Engineer: An isoleucine on a strand of the target, a YraN family protein from Senegalimassilia, sits amid this site, with a glutamate and arginines nearby. The binder is a nanobody, and both chains are numbered sequentially, not by an antibody scheme.

Target: MVGIDTQHEAEGIAARFLTRHGYEIIARRWRCPSGTADIIARDSEELVFAGVAASRKAHPAARPVDSEKRARLESVAAAFTSRYDAECIPFRFDVVSVVIYDGSDRAMIRHHINALG

Starting binder: EVQLVESGGGLVQAGDSLRLSCTASGRTSSTNTMAWFRQAPGKEREFVSVIIASLKLTDYADSVRGRFSISADSAKNTVYLQMNSLKPEDTAVYYCAVPPPDLGLQARYESDVAHWGQGTQVTVSS

Predicted complex (target, then binder):
């Protein structure tokens, strides 16, 4: 696990990446009792709940999402859509992997669309 | 460059309503998220409300929730703040604000704002 400062840096990088690729950022670090959504965004049709996987390693591992983590993410999505009366808007779960290199202004970003589906 | 012009401020009595407007002009694709802040005398500028106009998603500071309502008219590039049941503690200069596009509903701090309006004074007498 990376530290909180690295995670928050990666979340900023991911949000700017999504913005450059035409997504609207709806919320960041959105919390509810079930957990936290790192980034909530919209493409032209769907809400996108994007988890940010931060790493400082050269080969970031894709992390499998077990059934418990998926259930928590689904609960977070339900809480968000209920809070903002957005239950009629379709949504999906994505992962944005961010590798941050020490001593560099560069990051490697991979966007895994529909990573839970 | 985005230019923000607020209007609608004034002097009212406690319990009254007031509607503020903010019209954005200039290069404006960044105006989908718009916010209101306020600064009471001797205090720091504080968050009041935010809207994401394309989804009509709104949020509010706890001190105004249930009394204030934010809305947008995208055809006019205008955001509104309907302020009901005004209290003397609502007395402040109200600022329209455009945060950077990567913050969404979490654009809650003065340091998050990319563009400010010049402000409109609201004074609520007891």
């Amino acid at each position: 696990m990376v530290g909180i400062d690295t995670q928050h840096e990666a979340e900023g990088i991911a949000a700017r990446f999504l913005t450059r690729h035409g997504y609207e950022i709806i919320a960041r670090r959105w919390r509810c009792p079930s957990g936290t959504a790192d980034i909530i965004a919209r493409d032209s049709e769907e809400l996108v709940f994007a988890g940010v996987a931060a790493s400082r390693k050269a080969h970031p591992a894709a992390r499998p999402v077990d059934s418990e983590k998926r259930a928590r993410l689904e609960s977070v999505a339900a809480a968000f859509t209920s809070r903002y009366d957005a239950e009629c808007i379709p949504f999906r779960f994505d992962v944005v992997s961010v590798v941050i290199y020490d001593g560099s202004d560069r990051a490697m970003i991979r966007h895994h669309i529909n990573a839970l589906g | 460059e985005v230019q923000l012009v607020e209007s609608g401020g004034g002097l009212v009595q406690a319990g009254d309503s007031l509607r503020l407007s903010c019209t954005a002009s200039g290069r404006t694709s960044s105006t989908n998220t718009m916010a209101w802040f306020r600064q009471a005398p001797g205090k720091e500028r504080e968050f009041v409300s935010v809207i994401i106009a394309s989804l009509k998603l709104t949020d509010y500071a706890d001190s105004v929730r249930g009394r204030f309502s934010i809305s947008a008219d995208s055809a006019k590039n205008t955001v509104y703040l309907q302020m009901n049941s005004l209290k003397p503690e609502d007395t402040a200069v109200y600022y329209c604000a455009v945060p950077p596009p990567d913050l969404g509903l979490q654009a809650r701090y003065e340091s998050d704002v990319a563009h400010w309006g010049q402000g409109t004074q609201v004074t609520v007498s007891s």

Analyst: That isoleucine is the target's I26, on the strand running from E24 to R28. The binder's CDR3 lies along this strand, while its CDR2 also reaches the target's helical F80, R83 and Y84. Every structure and binding effect here is computed, not measured.

Engineer: In the first trial, the binder's L103, in CDR3, only grazes the target's I25, A27 and R28. Would L103->P hurt binding?

Analyst: Yes, it's predicted to hurt badly, and no reliable binding mode emerges. Leucine makes so little contact that the backbone is the likelier cause: proline restricts its angles and may distort the loop.

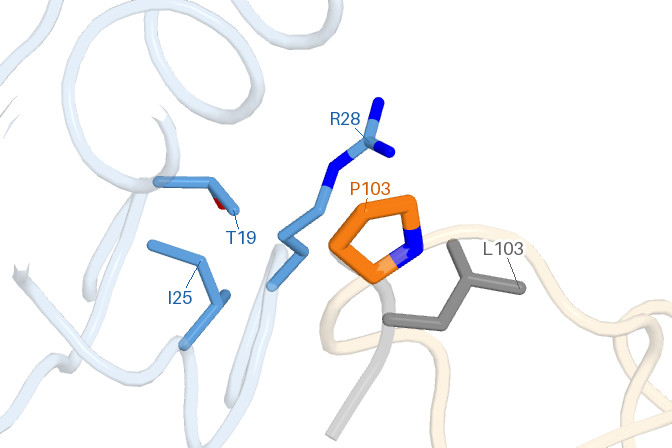
The binder's L103->P near target T19, I25 and R28, with the old side chain gray, the new one orange and target residues blue. The close-ups each come from a single predicted structure, whose polar contacts are dashed; a bond that most other predictions lack is treated as absent in the text.

Engineer: The binder's L105, also in CDR3, forms a backbone hydrogen bond with target I26 and rests against I26 and Y84. Does L105->E weaken or strengthen the grip?

Analyst: It weakens the predicted grip greatly, leaving the placement uncertain. Glutamate could still make the backbone bond, so the problem is probably a charge pressed into a hydrophobic patch.

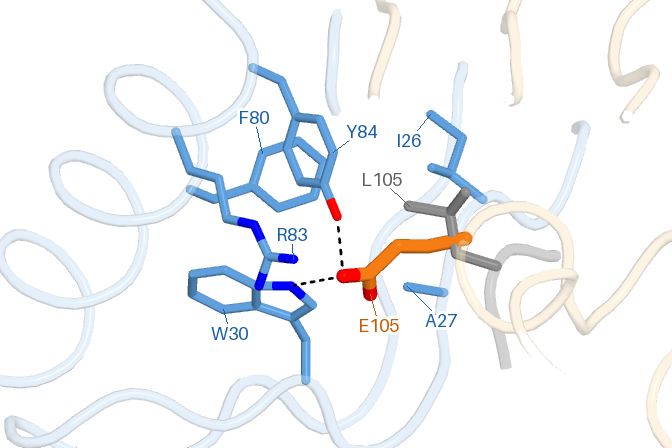
The binder's L105->E among target I26, A27, W30, F80, R83 and Y84.

Engineer: The binder's D59, in CDR2, forms a salt bridge with target R83. Its D102, in CDR3, pairs with target R16 and R28 and touches A15. With D59->A/D102->S, should we expect improvement?

Analyst: No, expect a steep decline, with no dependable docking. Losing the acids that face these arginines is a plausible cause, though the trial can't apportion the loss between them.

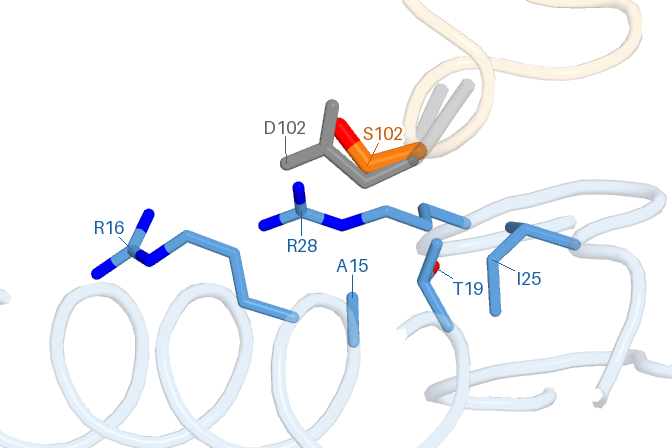
The binder's D102->S beside target A15, R16, T19, I25 and R28.

Engineer: In the binder's CDR2, S54 hydrogen-bonds to target E24, and L55 leans on target I26 and R42. Does S54->D/L55->N strengthen the hold?

Analyst: No, predicted binding gets weaker. The binder's N55 hydrogen-bonds to target E24 and R42, but its D54 finds no lasting partner. An acid near E24 may be repelled, or leucine's nonpolar surface may be missed. The starting sequence remains the working design.

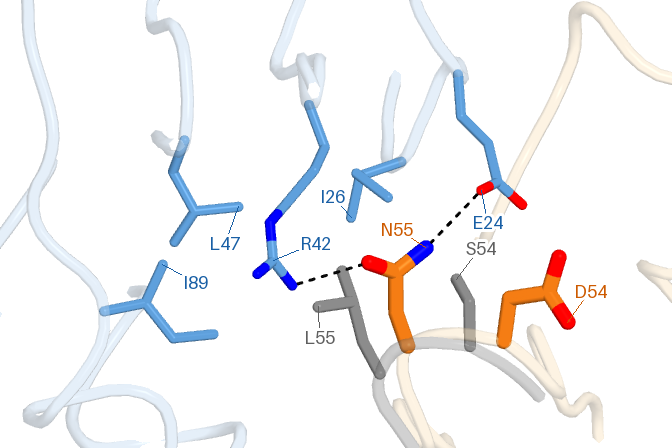
The binder's S54->D/L55->N with target E24, I26, R42, L47 and I89.

Engineer: Is S54->V alone, which removes that hydroxyl bonded to target E24, a stronger or weaker binder than the working design?

Analyst: Much stronger in the predictions, and it becomes the working design. The binder's V54 settles against target R42, its T33 now hydrogen-bonds to target E24, and its L55 moves from target I26 toward E45 and L47. Valine probably suits the nonpolar stem of the arginine and lets the loop reseat.

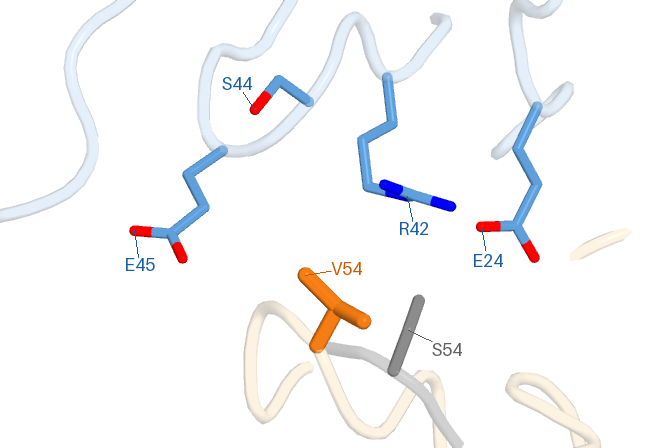
The binder's S54->V near target E24, R42, S44 and E45.

Engineer: With the binder's V54 now against target R42, in which direction does V54->T push binding?

Analyst: Sharply downward, as modelled. The binder's T54 hydrogen-bonds to target E24, its N32 and T33 lose their bonds to that glutamate, and its L55 returns to target I26. Threonine is shaped like valine, so the hydroxyl seems responsible, drawing the loop back toward its earlier arrangement.

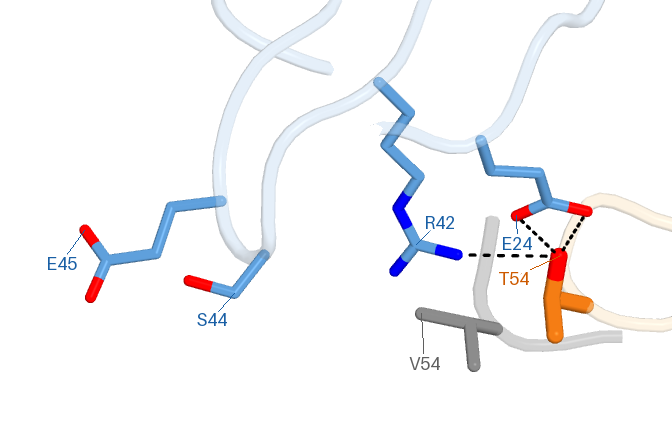
The binder's V54->T near target E24, R42, S44 and E45.

Engineer: The binder's L57, in CDR2, now touches target F80 and I89, while its L103 brushes target I25 and I26. Would L57->I/L103->V hurt binding?

Analyst: No, it should help, actually, and both substitutions enter the working design. The binder's I57 meets target Y84, A86 and I89, its V103 stays peripheral, and its D102 gains contact with target I25. Isoleucine's branching may fit the hydrophobic patch better, but neither substitution is tested alone.

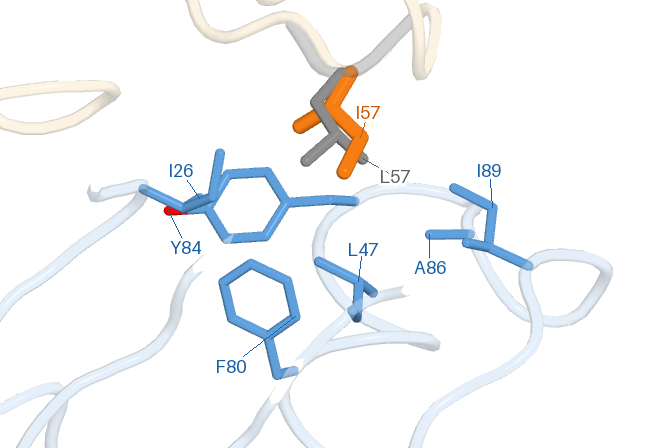
The binder's L57->I among target I26, L47, F80, Y84, A86 and I89.

Engineer: In CDR2, the binder's I52 rests on target I26, and its I57 on target Y84, A86 and I89. Does I52->R/I57->E weaken or strengthen the grip?

Analyst: It weakens it severely in the predictions, which settle on no convincing complex. Both substitutions put charges against largely nonpolar surface, where shedding water is probably too costly. Either could be responsible.

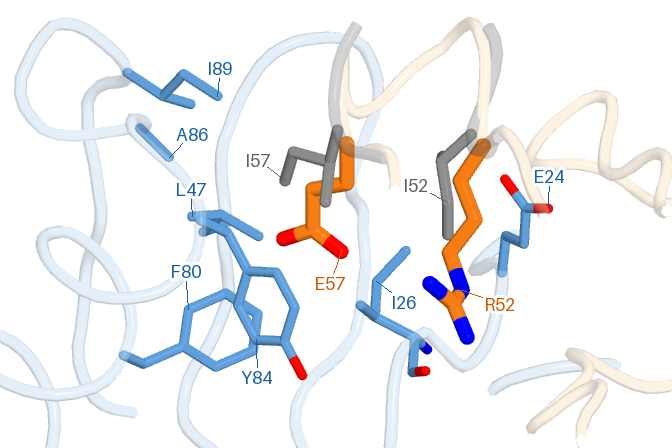
The binder's I52->R/I57->E, overlaid on the earlier design's pose, with target E24, I26, L47, F80, Y84, A86 and I89.

Engineer: The binder's G104, in CDR3, makes only faint contact with target I25 and I26. If we introduce G104->L, should the binder improve?

Analyst: No, expect a decline. The binder's L104 touches target E24, I25 and I26 and makes a backbone hydrogen bond with I25, but its T33 loses the bond to target E24. The added bulk may disturb how the loop sits, outweighing the new contacts.

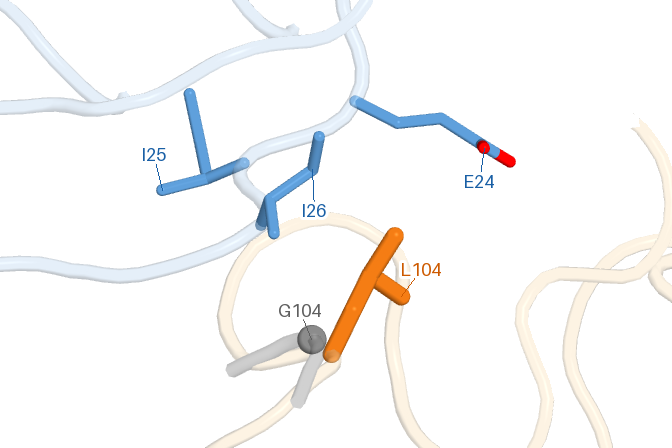
The binder's G104->L against target E24, I25 and I26.

Engineer: The binder's V54 lies against target R42. Its P101, in CDR3, touches target T19 and forms a backbone hydrogen bond with I25. Does V54->Q/P101->H strengthen the hold?

Analyst: No, predicted binding stays roughly where it was, so neither is kept. The binder's Q54 still lies against target R42, and its H101 keeps target T19 without the backbone bond. Unless the two effects offset each other, position 54 seems to need contact with the arginine more than valine specifically.

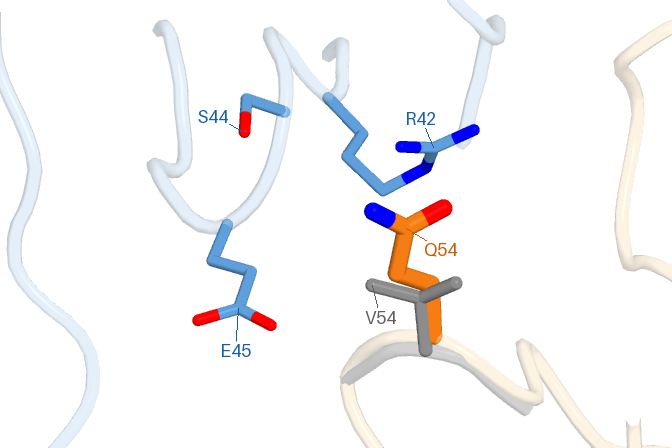
The binder's V54->Q beside target R42, S44 and E45.

Engineer: The binder's N32, in CDR1, hydrogen-bonds to target E24, and its I52 covers target I26. Is N32->Q/I52->Y stronger or weaker than the working design?

Analyst: Far weaker, by prediction. The binder's Y52 keeps target I26 and hydrogen-bonds to E24 and R42, while its Q32 touches E24 without a hydrogen bond. Its T33 also loses that bond, and its R108 comes near the like-charged target R83. Tyrosine may crowd the site, although the glutamine could share the blame.

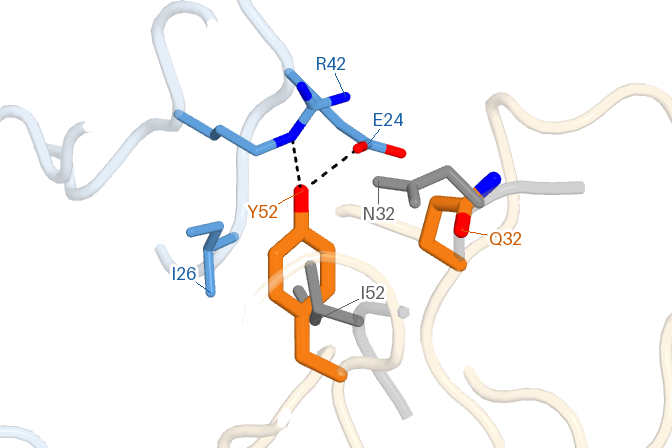
The binder's N32->Q/I52->Y with target E24, I26 and R42.

Engineer: The binder's T31, in CDR1, has no persistent contact with the target. In which direction does T31->V push binding?

Analyst: Nowhere; predicted binding stays put, and threonine is retained. The binder's V31 is also out of reach, which probably explains the indifference, although its I57 picks up target L47.

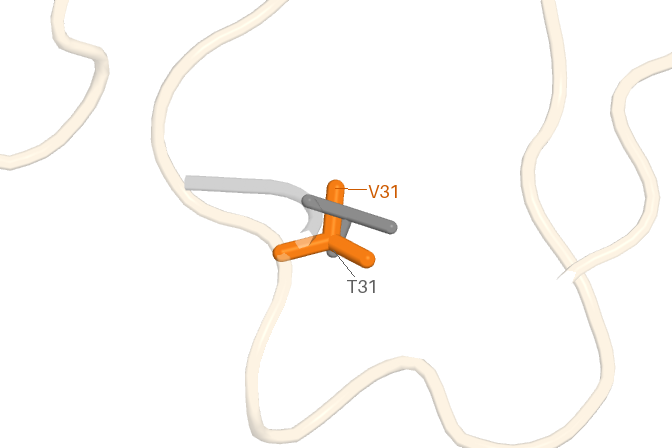
The binder's T31->V, with no target residue close enough to be drawn.

Engineer: Back at the binder's G104, which skims target I25 and I26, would G104->A hurt binding?

Analyst: Yes, it's predicted to hurt. The binder's A104 touches target E24 and I26, yet even a methyl group carries a cost. Together with the leucine result, that suggests the loop needs glycine's small size or backbone freedom.

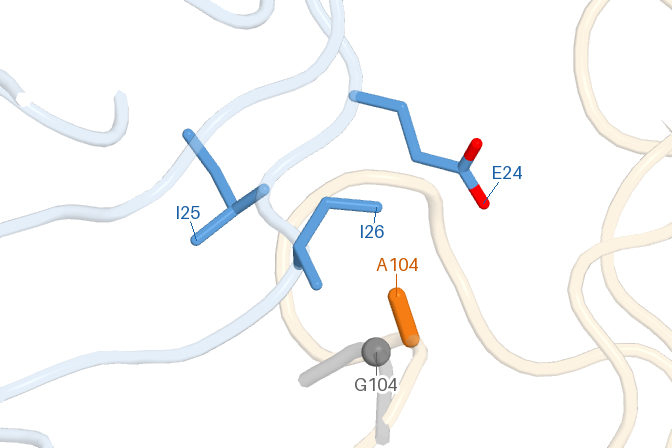
The binder's G104->A against target E24, I25 and I26.

Engineer: At the same glycine, beside target I25 and I26, does G104->D weaken or strengthen the grip?

Analyst: It weakens the computed grip drastically, and the binder has no well-defined position. Beyond the loss of glycine, aspartate probably brings an unwelcome charge close to those isoleucines and to target E24.

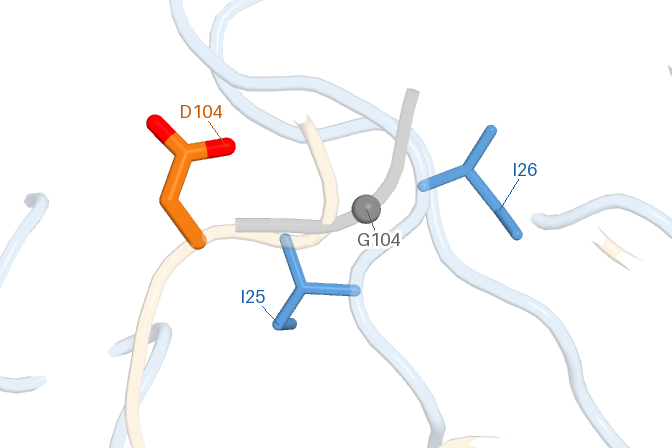
The binder's G104->D, overlaid on the earlier design's pose, beside target I25 and I26.

Engineer: The binder's N32 still hydrogen-bonds to target E24. If we introduce N32->K, should we expect improvement?

Analyst: Yes, improvement is expected, and lysine joins the working design. The binder's K32 gives up the hydrogen bond and only brushes target E24 and R42, so the contacts don't explain the gain. Longer-range attraction to the glutamate is one possibility.

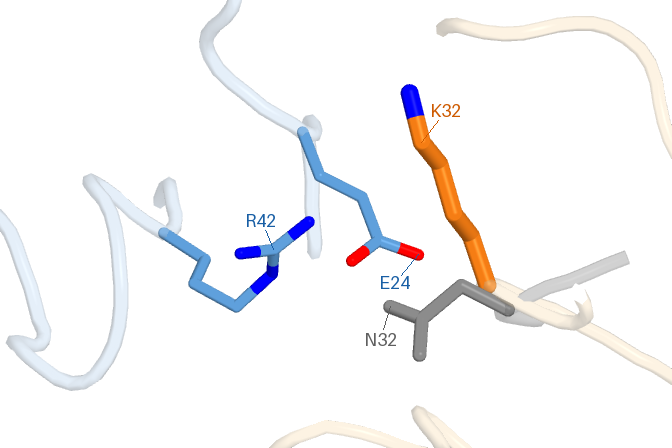
The binder's N32->K near target E24 and R42.

Engineer: The binder's D59 forms its salt bridge with target R83 and now also touches Y84. Does D59->G strengthen the hold?

Analyst: No, modelled binding gets weaker, and the binder's G59 keeps no stable contact. With this position changed alone, the aspartate's value is clearer. It likely comes from the charge pairing, though glycine may also loosen the backbone.

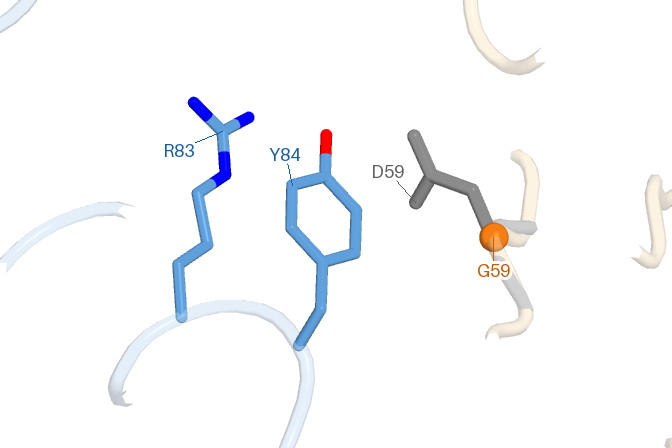
The binder's D59->G facing target R83 and Y84.

Engineer: The binder's L105 has its backbone bond to target I26 and nestles among I26, F80 and Y84. Is L105->M stronger or weaker than the working design?

Analyst: Neither, it's predicted to be about on par, and leucine stays. The binder's M105 preserves the backbone bond and the same neighbors. Set against the glutamate result, this suggests the patch wants a hydrophobic side chain of about this size.

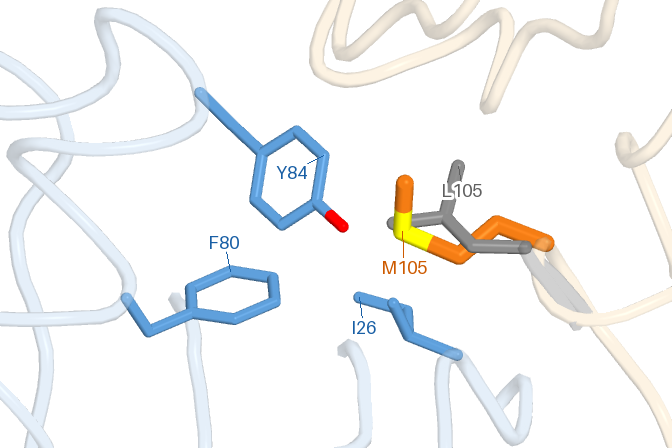
The binder's L105->M among target I26, F80 and Y84.

Engineer: The binder's P101 now lightly touches target T19 and I25, and its G104 just reaches target I25 and I26. In which direction does P101->D/G104->F push binding?

Analyst: Far downward in the predictions, with no trustworthy arrangement of the pair. A large ring at 104 would fit the pattern of the other glycine replacements, but the aspartate may contribute too.

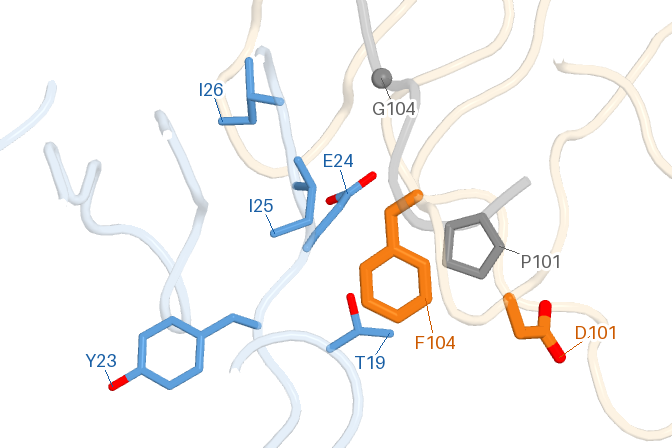
The binder's P101->D/G104->F, overlaid on the earlier design's pose, with target T19, Y23, E24, I25 and I26.

Engineer: Which design comes out best overall?

Analyst: The one carrying N32->K/S54->V/L57->I/L103->V. It is predicted to bind far better than the start, with a confidently modelled interface.

Final binder: EVQLVESGGGLVQAGDSLRLSCTASGRTSSTKTMAWFRQAPGKEREFVSVIIAVLKITDYADSVRGRFSISADSAKNTVYLQMNSLKPEDTAVYYCAVPPPDVGLQARYESDVAHWGQGTQVTVSS

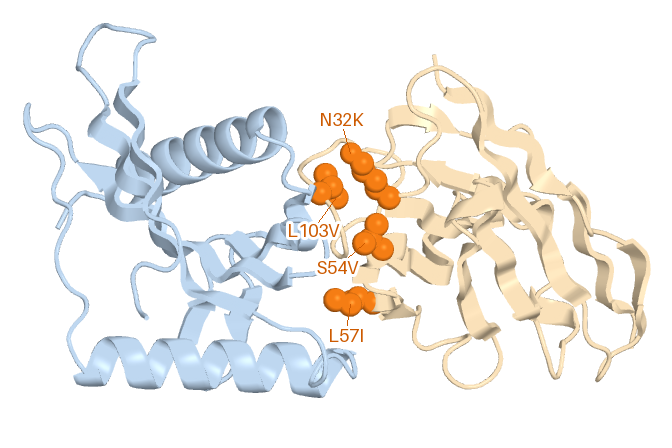
The whole final complex, with the target pale blue, the binder pale orange and side chains that differ from the start as orange spheres.

Engineer: What does this target want from a binder?

Analyst: The predictions favor hydrophobic cover for the target's I26, L47, F80, Y84 and I89, supplied by the binder's I52, L55, I57 and leucine or methionine at 105, whose backbone also bonds to target I26. At binder position 54 they favor a side chain that lies against target R42, such as valine, leaving the binder's T33 to hydrogen-bond with target E24. Around that core, they favor the binder's D59 opposite target R83, lysine at 32 and glycine at 104. The binder's D102 and Q106 engage target R28, though neither is tested alone.

The predictions argue against charges in the hydrophobic patch, serine or threonine at binder position 54, proline at 103 and every side chain tried at 104. Extra contacts alone are no guide, since several variants gain them and are still predicted to bind worse.